# Binding the strand face of a Gammaproteobacteria thioesterase-domain protein

An arginine stands out at this site: it sits in a short glycine-arginine-serine loop of the target, offering positive charge beside exposed backbone. Strands on either side add greasy residues, a few acids and a second arginine. The target is a thioesterase domain-containing protein from Gammaproteobacteria, and the binder is a 70-residue minibinder with three helices.

The structures are computed, and so is every effect below, which rests on how a structure prediction model rates the interface; nothing here is measured.

Target sequence: MMFRRQTTLEQLNALSRNTLMEPLGIVFTELGTDFLRATMPVGTRTHQPYGLLHGGASAALAETLGSTAAGLCVGEDEGVVGIEINANHLRGVREGVVTGTARPLHVGRSTQVWEMRIEDAAGELVCISRLTLAVIRRRS

Starting binder sequence: MEKLTREELEDYANRVNAIKLKYANSPLGRTLGMSEEDFARYASLMEDVFSRIRESGEYDQVFEFAKLLV

A model of the two together, with the target as the first chain:
Amino acid sequence: MMFRRQTTLEQLNALSRNTLMEPLGIVFTELGTDFLRATMPVGTRTHQPYGLLHGGASAALAETLGSTAAGLCVGEDEGVVGIEINANHLRGVREGVVTGTARPLHVGRSTQVWEMRIEDAAGELVCISRLTLAVIRRRS
Amino acid sequence: MEKLTREELEDYANRVNAIKLKYANSPLGRTLGMSEEDFARYASLMEDVFSRIRESGEYDQVFEFAKLLV
Repeated sequence: MMFRRQTTLEQLNALSRNTLMEPLGIVFTELGTDFLRATMPVGTRTHQPYGLLHGGASAALAETLGSTAAGLCVGEDEGVVGIEINANHLRGVREGVVTGTARPLHVGRSTQVWEMRIEDAAGELVCISRLTLAVIRRRS
Repeated sequence: MEKLTREELEDYANRVNAIKLKYANSPLGRTLGMSEEDFARYASLMEDVFSRIRESGEYDQVFEFAKLLV
């Protein structure tokens, strides 16, 4: 099992209160052995001015997925700090729900890299992203 | 453990940036477009610099280093 912390979807979603996840409607839906999945609605709260899913909302979903998954891969005395995210926006979406899945590309002692694939309801790729994070100690 | 000097941070950043710039015009972007071999080199360099920052305890250097990346 890649994730070192035991948690539930209920616990992960409880952390969304008073965060960016709440207004964007991001909900974690599946925690696998080596992936984390979440949904985000496509509507007025996530639209850009012409009624397509905002690329920034996609990036926020990707960052949320990658950072949360990365945090589950470190010890309780450790944390993760994202240093770079990149994203390619490949398809417009006007309505419905997108589903993002984070999978690891590298989980090292001090560095993690996660790939996030965001898909529309038909399973078509909407956004692909990579997040690079540093692992740090949390307790002084 | 001593924090990294500015010169050391710049050396790591230059080596990482050299890899990333090979993919500057990739349709998948600089990190997303990397070959398997170049990704392994990128990950190894990042692991090396972040391990040194972690051992020093000077975690603000993560952001100092990130400012040097392209």

The loop arginine is R109 of the target, and the second is R137. Each design below changes the parent sequence, meaning the best binder so far.

## R54Y

With R54Y, the binder is predicted to hold the target more firmly, so the change joins the parent sequence. Binder R54, on helix 2, forms a salt bridge with target E78 but also lies near the like-charged R137. Y54 has a hydrogen bond to E78 instead and packs on V135, I136 and R137. An aromatic ring with a polar end probably suits this mixed patch better than a second positive charge.

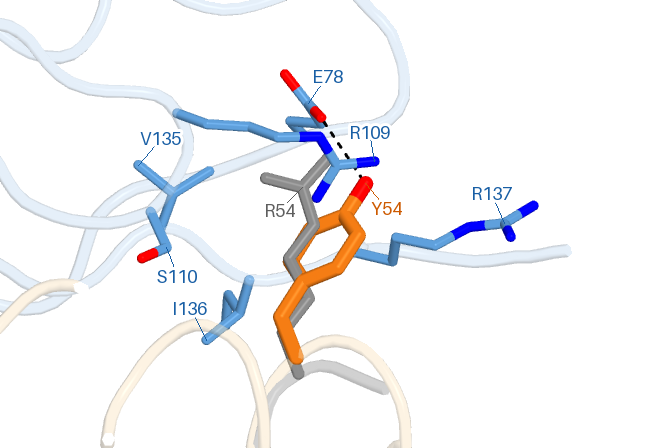
Close-up of R54Y, with the old side chain in gray, the new one in orange and the target's E78, R109, S110, V135, I136 and R137 in blue. Throughout, dashed lines are the polar contacts of just the one model drawn; some don't hold up in repeat predictions, and the text doesn't count them.

## Y59V and A66W

The Y59V, A66W variant is thought to leave this binder far less able to bind the target, and the parent sequence stands. Both positions are on helix 3. Y59 packs on target I136 and R137 and hydrogen-bonds to the backbone of R137; A66 only grazes I83. The new model gives no trustworthy placement, so its contacts cannot be read. Valine lacks the ring and hydroxyl of tyrosine, a likely handicap, but the bulky tryptophan may share the blame.

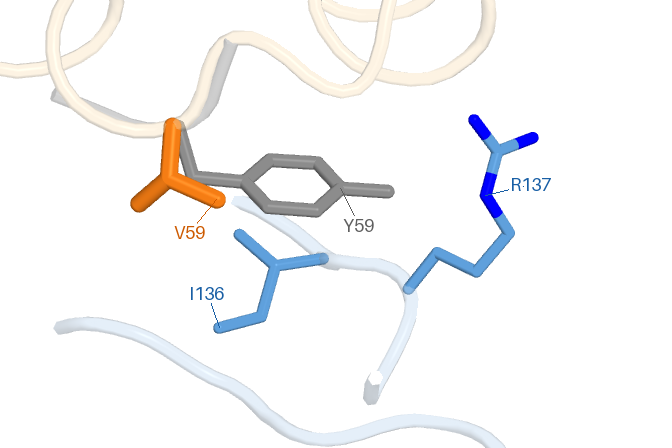
Close-up of Y59V beside the target's I136 and R137.

## L32K, Y42L, E47N and V62A

It is L32K, Y42L, E47N and V62A together whose consequences are reported here: binding is predicted to worsen greatly, and none is kept. In the parent sequence, L32 (loop) packs on target I128, S129 and R130, Y42 (helix 2) hydrogen-bonds to T132, E47 (helix 2) hydrogen-bonds around H106 to S110, and V62 (helix 3) packs on A134. The modelled complex loses its dependable arrangement. One plausible strain is K32, a positive charge placed near R130, though the four changes cannot be separated.

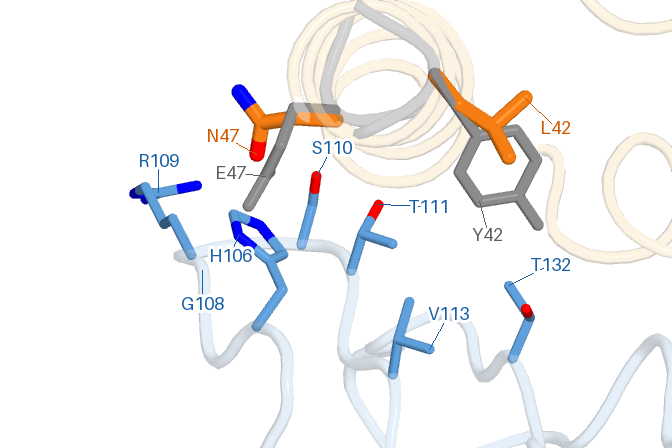
Close-up of Y42L and E47N, laid onto the earlier design's pose, with the target's H106, G108, R109, S110, T111, V113 and T132.

## T31E and F50Y

Were the binder to take on T31E and F50Y, the predicted result would be a large loss of binding; the parent sequence is unchanged. T31, in the loop after helix 1, hydrogen-bonds to target N86 and packs on R130, to which its backbone also bonds. F50, on helix 2, packs on I83, S110, T111 and A134. No reliable pose replaces these contacts. Tyrosine's added hydroxyl may sit poorly near I83 and A134, but T31E could equally be at fault.

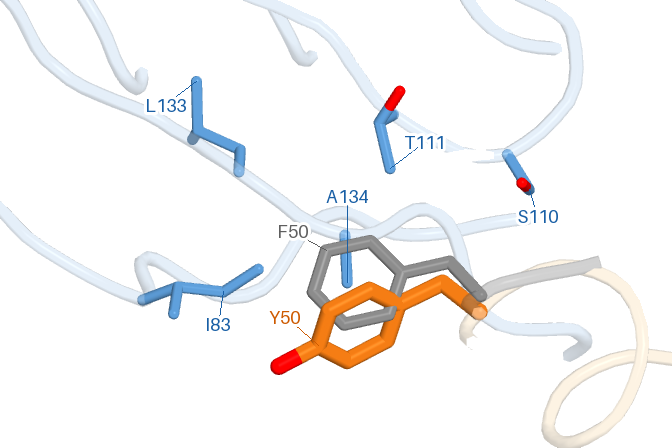
Close-up of F50Y with the target's I83, S110, T111, L133 and A134.

## L32S, S51D, G57N and V62I

The L32S, S51D, G57N, V62I variant is predicted to bind more strongly, and all four changes carry forward. S32 gives up packing on target S129 and a backbone hydrogen bond to R130. D51, on helix 2, adds a side-chain hydrogen bond to S110 while its backbone bond there remains. N57, in the loop between helices 2 and 3, newly hydrogen-bonds to R137, and I62 still packs on A134. The new polar contacts may outweigh what S32 loses, but no single change can claim the gain.

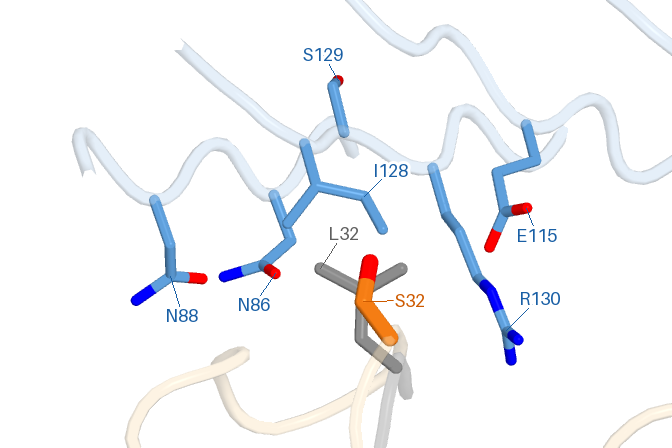
Close-up of L32S with the target's N86, N88, E115, I128, S129 and R130.

## S32V and Y54M

If S32V and Y54M are made, the binder is expected to bind the target worse, so neither is kept. V32 touches the same target residues as S32, I128 and R130. At position 54, tyrosine's hydrogen bond to E78 disappears, as does its packing on I136, while M54 packs on S110, V135 and R137. Methionine has no hydroxyl to offer E78, which may explain part of the loss.

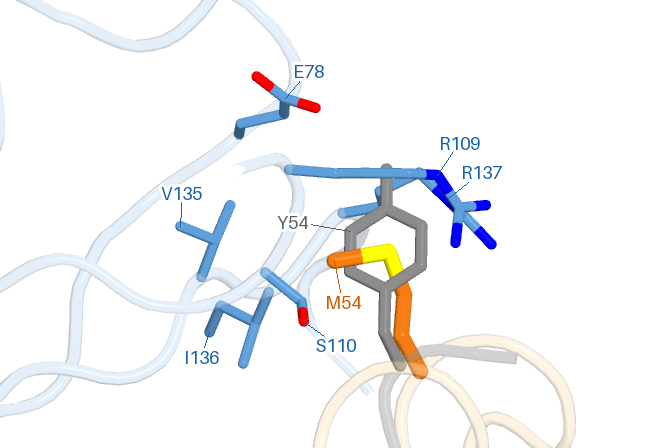
Close-up of Y54M with the target's E78, R109, S110, V135, I136 and R137.

## S32A, M46Q, E47M and L69P

With S32A, M46Q, E47M and L69P, the binder is predicted to hold the target much less firmly, and the parent sequence stays. On helix 2, M46 packs on target I83, and E47 hydrogen-bonds to H106, T111 and the backbone of R109 and S110. S32 packs on I128 and R130, while L69, near the end of the chain, has only slight contact with I83 and E84. The variant's pose is too uncertain to interpret. E47M removes a negative charge beside R109, a probable cost within an inseparable set.

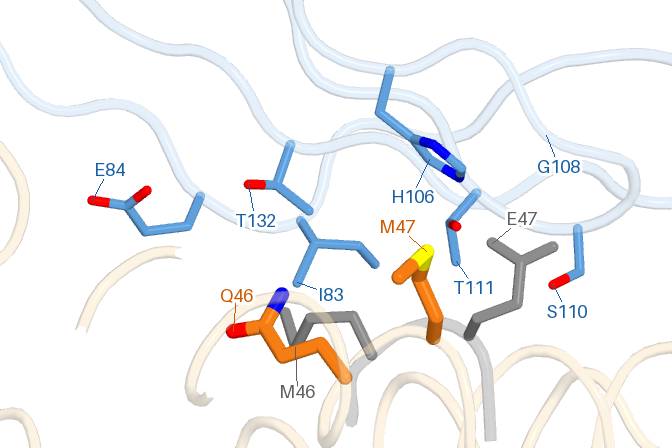
Close-up of M46Q and E47M with the target's I83, E84, H106, G108, S110, T111 and T132.

## Y54I and A66L

The Y54I, A66L variant is thought to leave this binder far less able to bind the target; the parent sequence remains. Y54 bonds to target E78 and packs on V135, I136 and R137, whereas A66 on helix 3 is at the margin of I83. The model does not settle on a binding arrangement. Isoleucine is greasy but cannot hydrogen-bond to E78, a likely weakness, with the larger side chain at 66 a second suspect.

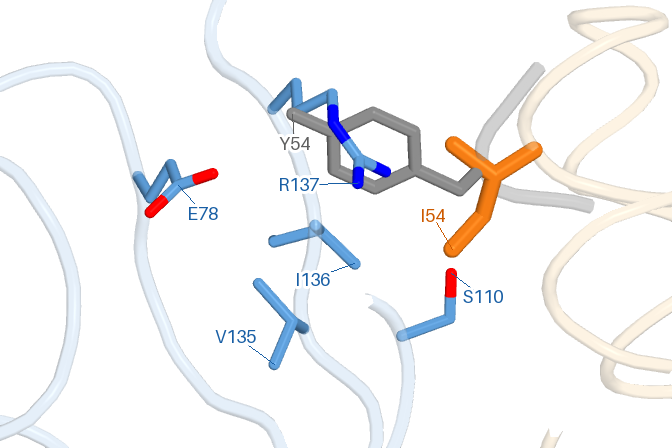
Close-up of Y54I with the target's E78, S110, V135, I136 and R137.

## R30T

It is R30T whose consequences for binding are reported here: binding is predicted to worsen, and R30 stays. This loop residue has only a glancing contact with target N86, and so does T30. The backbone of P27 even gains a hydrogen bond to N88. The contacts therefore do not explain the loss.

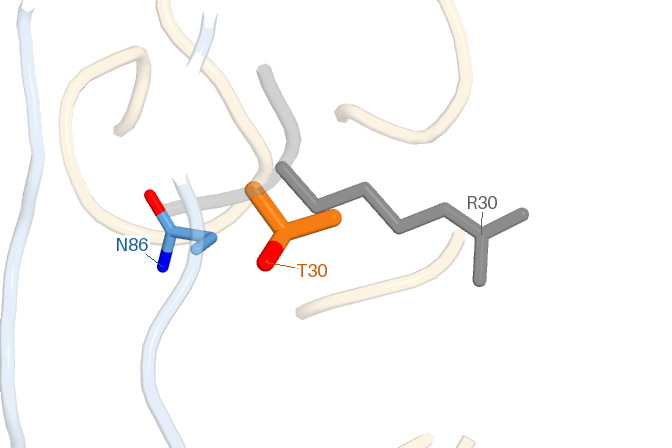
Close-up of R30T with the target's N86.

## L28M

Were the binder to take on L28M, the expected result would be essentially no change in binding, and the parent sequence keeps L28. This loop leucine lies lightly against target N86, N88, L90 and I128; M28 packs more definitely on I128. Meanwhile E47 loses hydrogen bonds to T111 and to the backbone of S110, but packs on T111. Both side chains are hydrophobic and similar in size, which fits the even result.

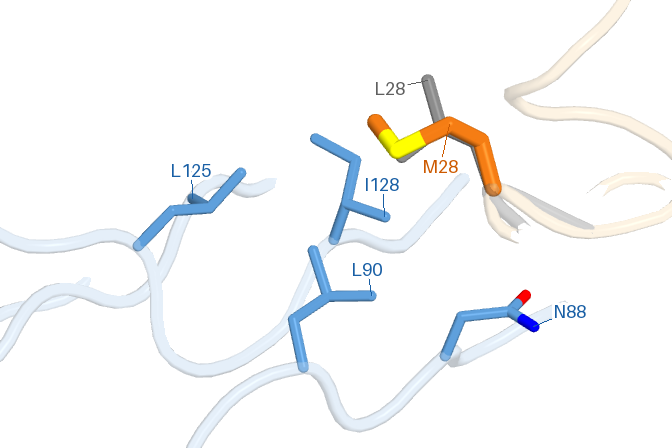
Close-up of L28M with the target's N88, L90, L125 and I128.

## T31E, Y42E, E47L and L69H

The T31E, Y42E, E47L, L69H variant is predicted to bind much less strongly, and nothing is carried forward. Y42 hydrogen-bonds to target E84 and T132, E47 bonds along H106 to T111, T31 meets R130, and L69 brushes I83 and E84. None of this can be traced in the variant, whose pose is unreliable. Y42E would set one acid near another, E84, which is probably unfavorable, though the other changes obscure its share.

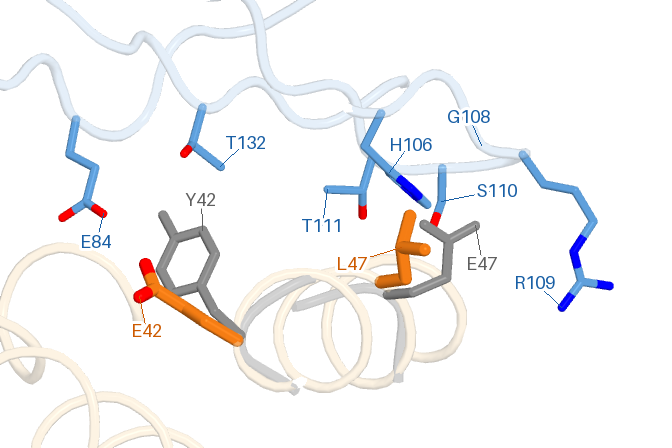
Close-up of Y42E and E47L, laid onto the earlier design's pose, with the target's E84, H106, G108, R109, S110, T111 and T132.

## Y42T, E47L, F50I and A66G

If Y42T, E47L, F50I and A66G are made, the binder is predicted to bind the target far worse, so the parent sequence holds. The first three replace helix 2 residues that meet target E84 and T132, the H106 to T111 stretch, and I83 with A134, respectively; A66 is peripheral. The complex is not confidently placed. Leucine cannot replace the hydrogen bonds of E47, one likely reason among several possible ones.

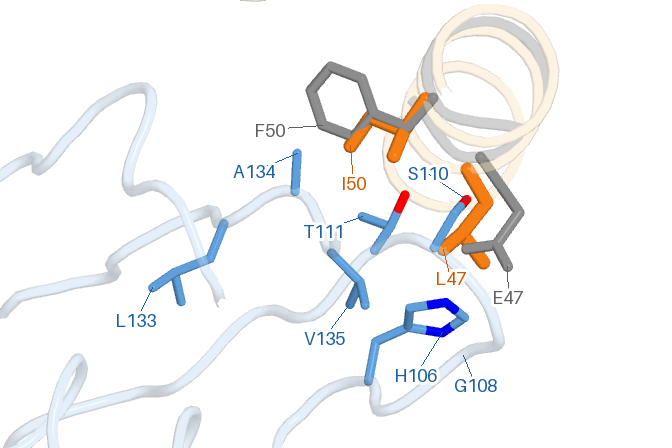
Close-up of E47L and F50I, laid onto the earlier design's pose, with the target's H106, G108, S110, T111, L133, A134 and V135.

## R30M

With R30M, the binder is predicted to hold the target less firmly, and R30 is retained. The arginine's faint contact with target N86 vanishes, while P27 again gains a backbone hydrogen bond to N88. So small a difference in contacts does not account for the result.

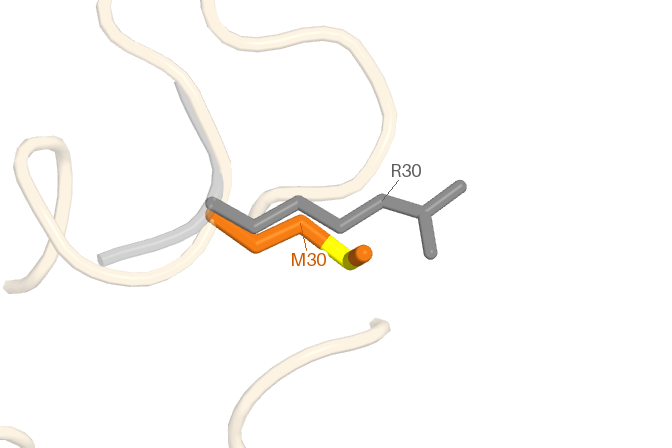
Close-up of R30M, where no target residue is near enough to be drawn.

## L28G, A43P, E47D and E55S

The L28G, A43P, E47D, E55S variant is thought to leave this binder far less able to bind the target, and the parent sequence is kept. L28 lies near target N88 and I128, A43 packs on H106, E47 bonds to the R109 loop, and E55 lies at the edge of R137. No firm pose emerges. Proline commonly disrupts a helix, so A43P is a strong suspect, but E47D also shortens a key side chain and the design cannot divide the blame.

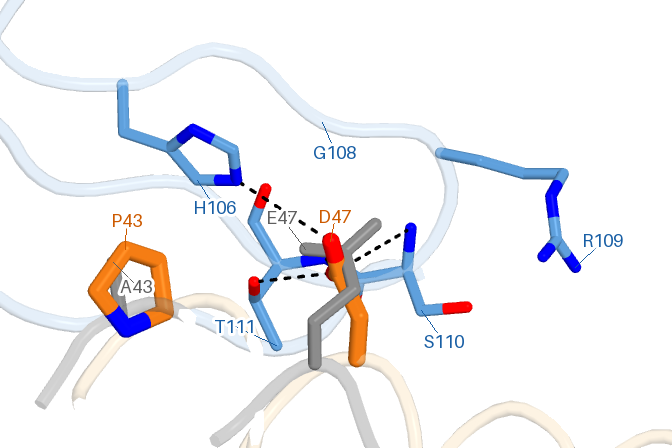
Close-up of A43P and E47D with the target's H106, G108, R109, S110 and T111.

## Y42F

It is Y42F alone whose consequences for binding are reported here: binding is predicted to worsen, and Y42 stays. The tyrosine hydrogen-bonds to target E84 and T132; F42 has only weak contact with V113 and T132. The two side chains differ by one hydroxyl, so the loss of those hydrogen bonds is the likely reason.

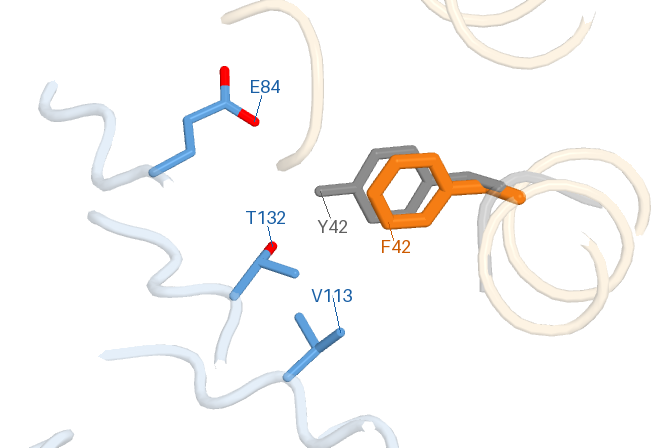
Close-up of Y42F with the target's E84, V113 and T132.

## S32Q and Y54K

Were the binder to take on S32Q and Y54K, the predicted result would be a loss of binding, and neither enters the parent sequence. Q32 still packs on target R130 but not I128. K54 gains a salt bridge with E78 and a hydrogen bond to the backbone of R109, yet no longer packs on V135 and I136. It also brings positive charge close to R137, a plausible drawback.

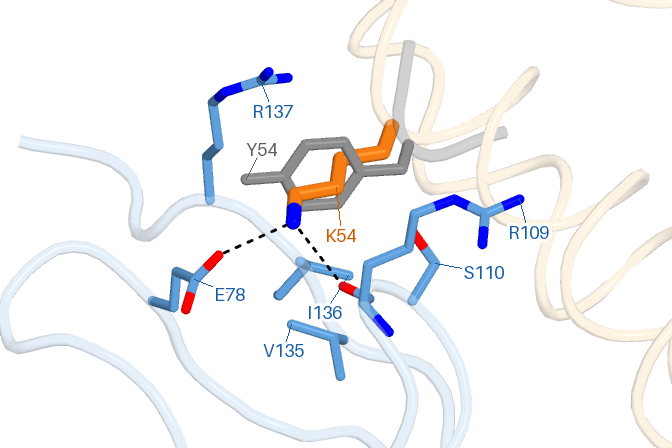
Close-up of Y54K with the target's E78, R109, S110, V135, I136 and R137.

## P27L and E47Y

The P27L, E47Y variant is predicted to bind much less strongly, leaving the parent sequence as it is. P27, in the loop after helix 1, lightly touches target N88 and L90, while E47 bonds to H106, T111 and the backbone of R109 and S110. The predicted pose is not dependable. Tyrosine is larger than glutamate and lacks its charge, a likely poor exchange beside R109, but P27L may contribute.

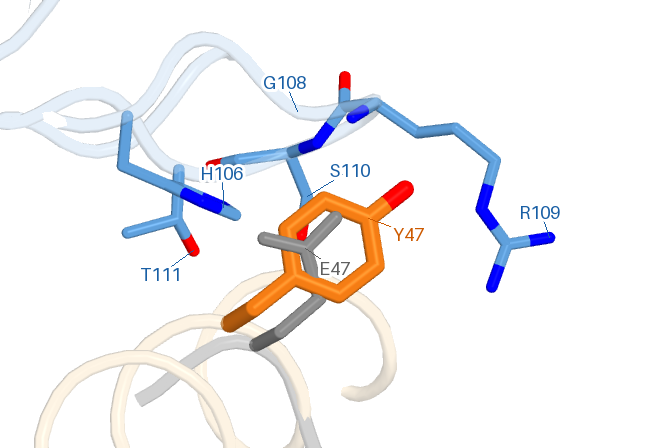
Close-up of E47Y, laid onto the earlier design's pose, with the target's H106, G108, R109, S110 and T111.

## A43V and F50L

If A43V and F50L are made, the binder is predicted to bind the target far better, and both changes join the parent sequence. V43 packs on target H106 as A43 does, and L50 keeps all the neighbors of F50: I83, S110, T111 and A134. E47 gives up its hydrogen bonds to the backbone of R109 and S110 but packs on H106 and T111. The contacts do not explain so large a gain, nor show which change matters more.

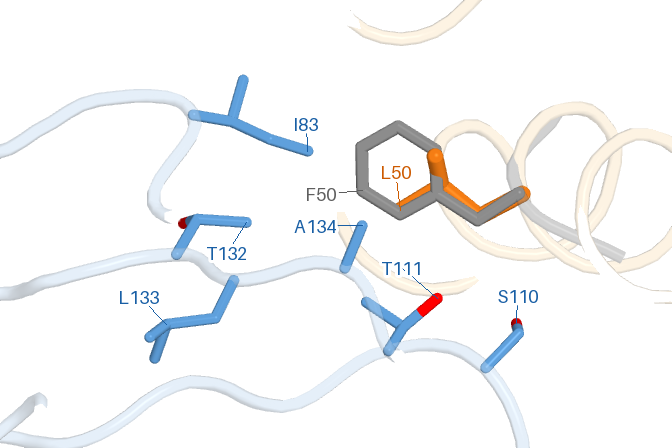
Close-up of F50L with the target's I83, S110, T111, T132, L133 and A134.

## Y54W and L69D

With Y54W and L69D, the binder is predicted to hold the target less firmly, so the parent sequence stands. W54 packs on target R109, V135, I136 and R137, but the hydrogen bond to E78 is gone. D69 sits at the fringe of E84, a like charge. Losing the E78 bond may matter most, though the two changes are not tested separately.

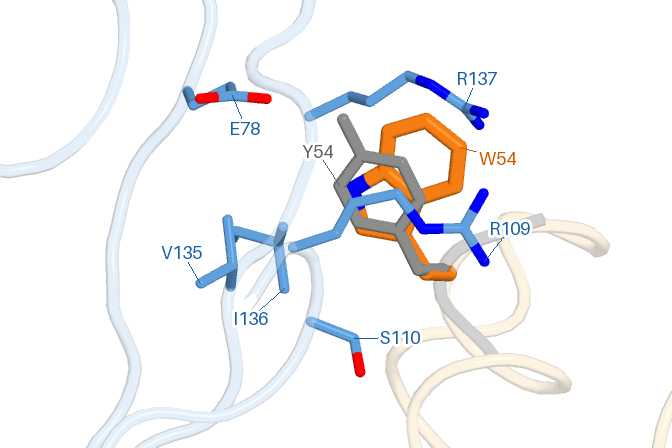
Close-up of Y54W with the target's E78, R109, S110, V135, I136 and R137.

## The final design

The best design overall is the A43V, F50L variant. It differs from the start by L32S, A43V, F50L, S51D, R54Y, G57N and V62I, and is predicted to bind far better.

Final binder sequence: MEKLTREELEDYANRVNAIKLKYANSPLGRTSGMSEEDFARYVSLMEDVLDRIYESNEYDQIFEFAKLLV

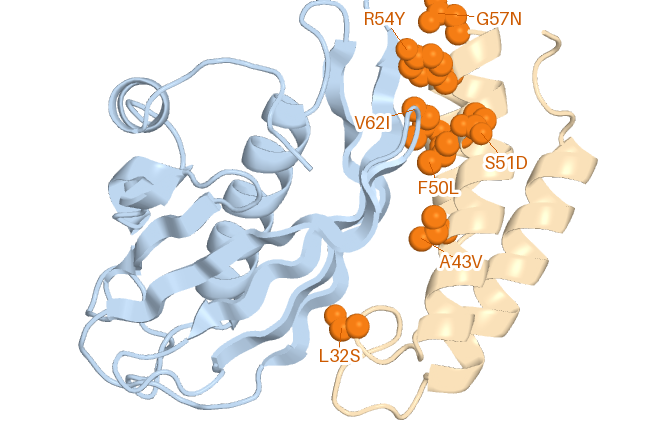
The whole final complex, with the target in pale blue, the binder in pale orange and the side chains that differ from the start as orange spheres.

## What this target wants from a binder

The predictions favor a helix 2 that is polar where it meets polar groups and greasy between them. Position 54 favors tyrosine: arginine does worse on its own, and methionine, isoleucine, lysine and tryptophan all do worse in company with other changes. A ring that packs near V135 and R137 and also hydrogen-bonds to E78 fits that pattern. Position 42 also favors tyrosine, and here a single change points to its hydroxyl, which reaches E84 and T132.

Position 47 appears to want glutamate beside H106 and the R109 loop. Every design that replaces it is predicted to fare far worse, including one with the shorter aspartate, but always with other changes. Position 50 calls for a hydrophobic side chain against I83 and A134. Leucine appears in the best design, while tyrosine and isoleucine appear in poor ones, so shape may matter as well as greasiness; none is tested alone. Valine at 43, aspartate at 51, asparagine at 57 and isoleucine at 62 are supported only as parts of successful groups.

In the loop after helix 1, R30 is worth keeping even though its contacts do not show why, and position 28 accepts leucine or methionine. On helix 3, Y59 is best left alone, with the doubt that its only replacement came alongside A66W. The predictions advise against trading the hydrogen-bonding side chains of helix 2 for purely greasy ones, adding positive charge near R130 or R137, and putting proline within a helix, though the evidence on charge and proline comes largely from combined changes.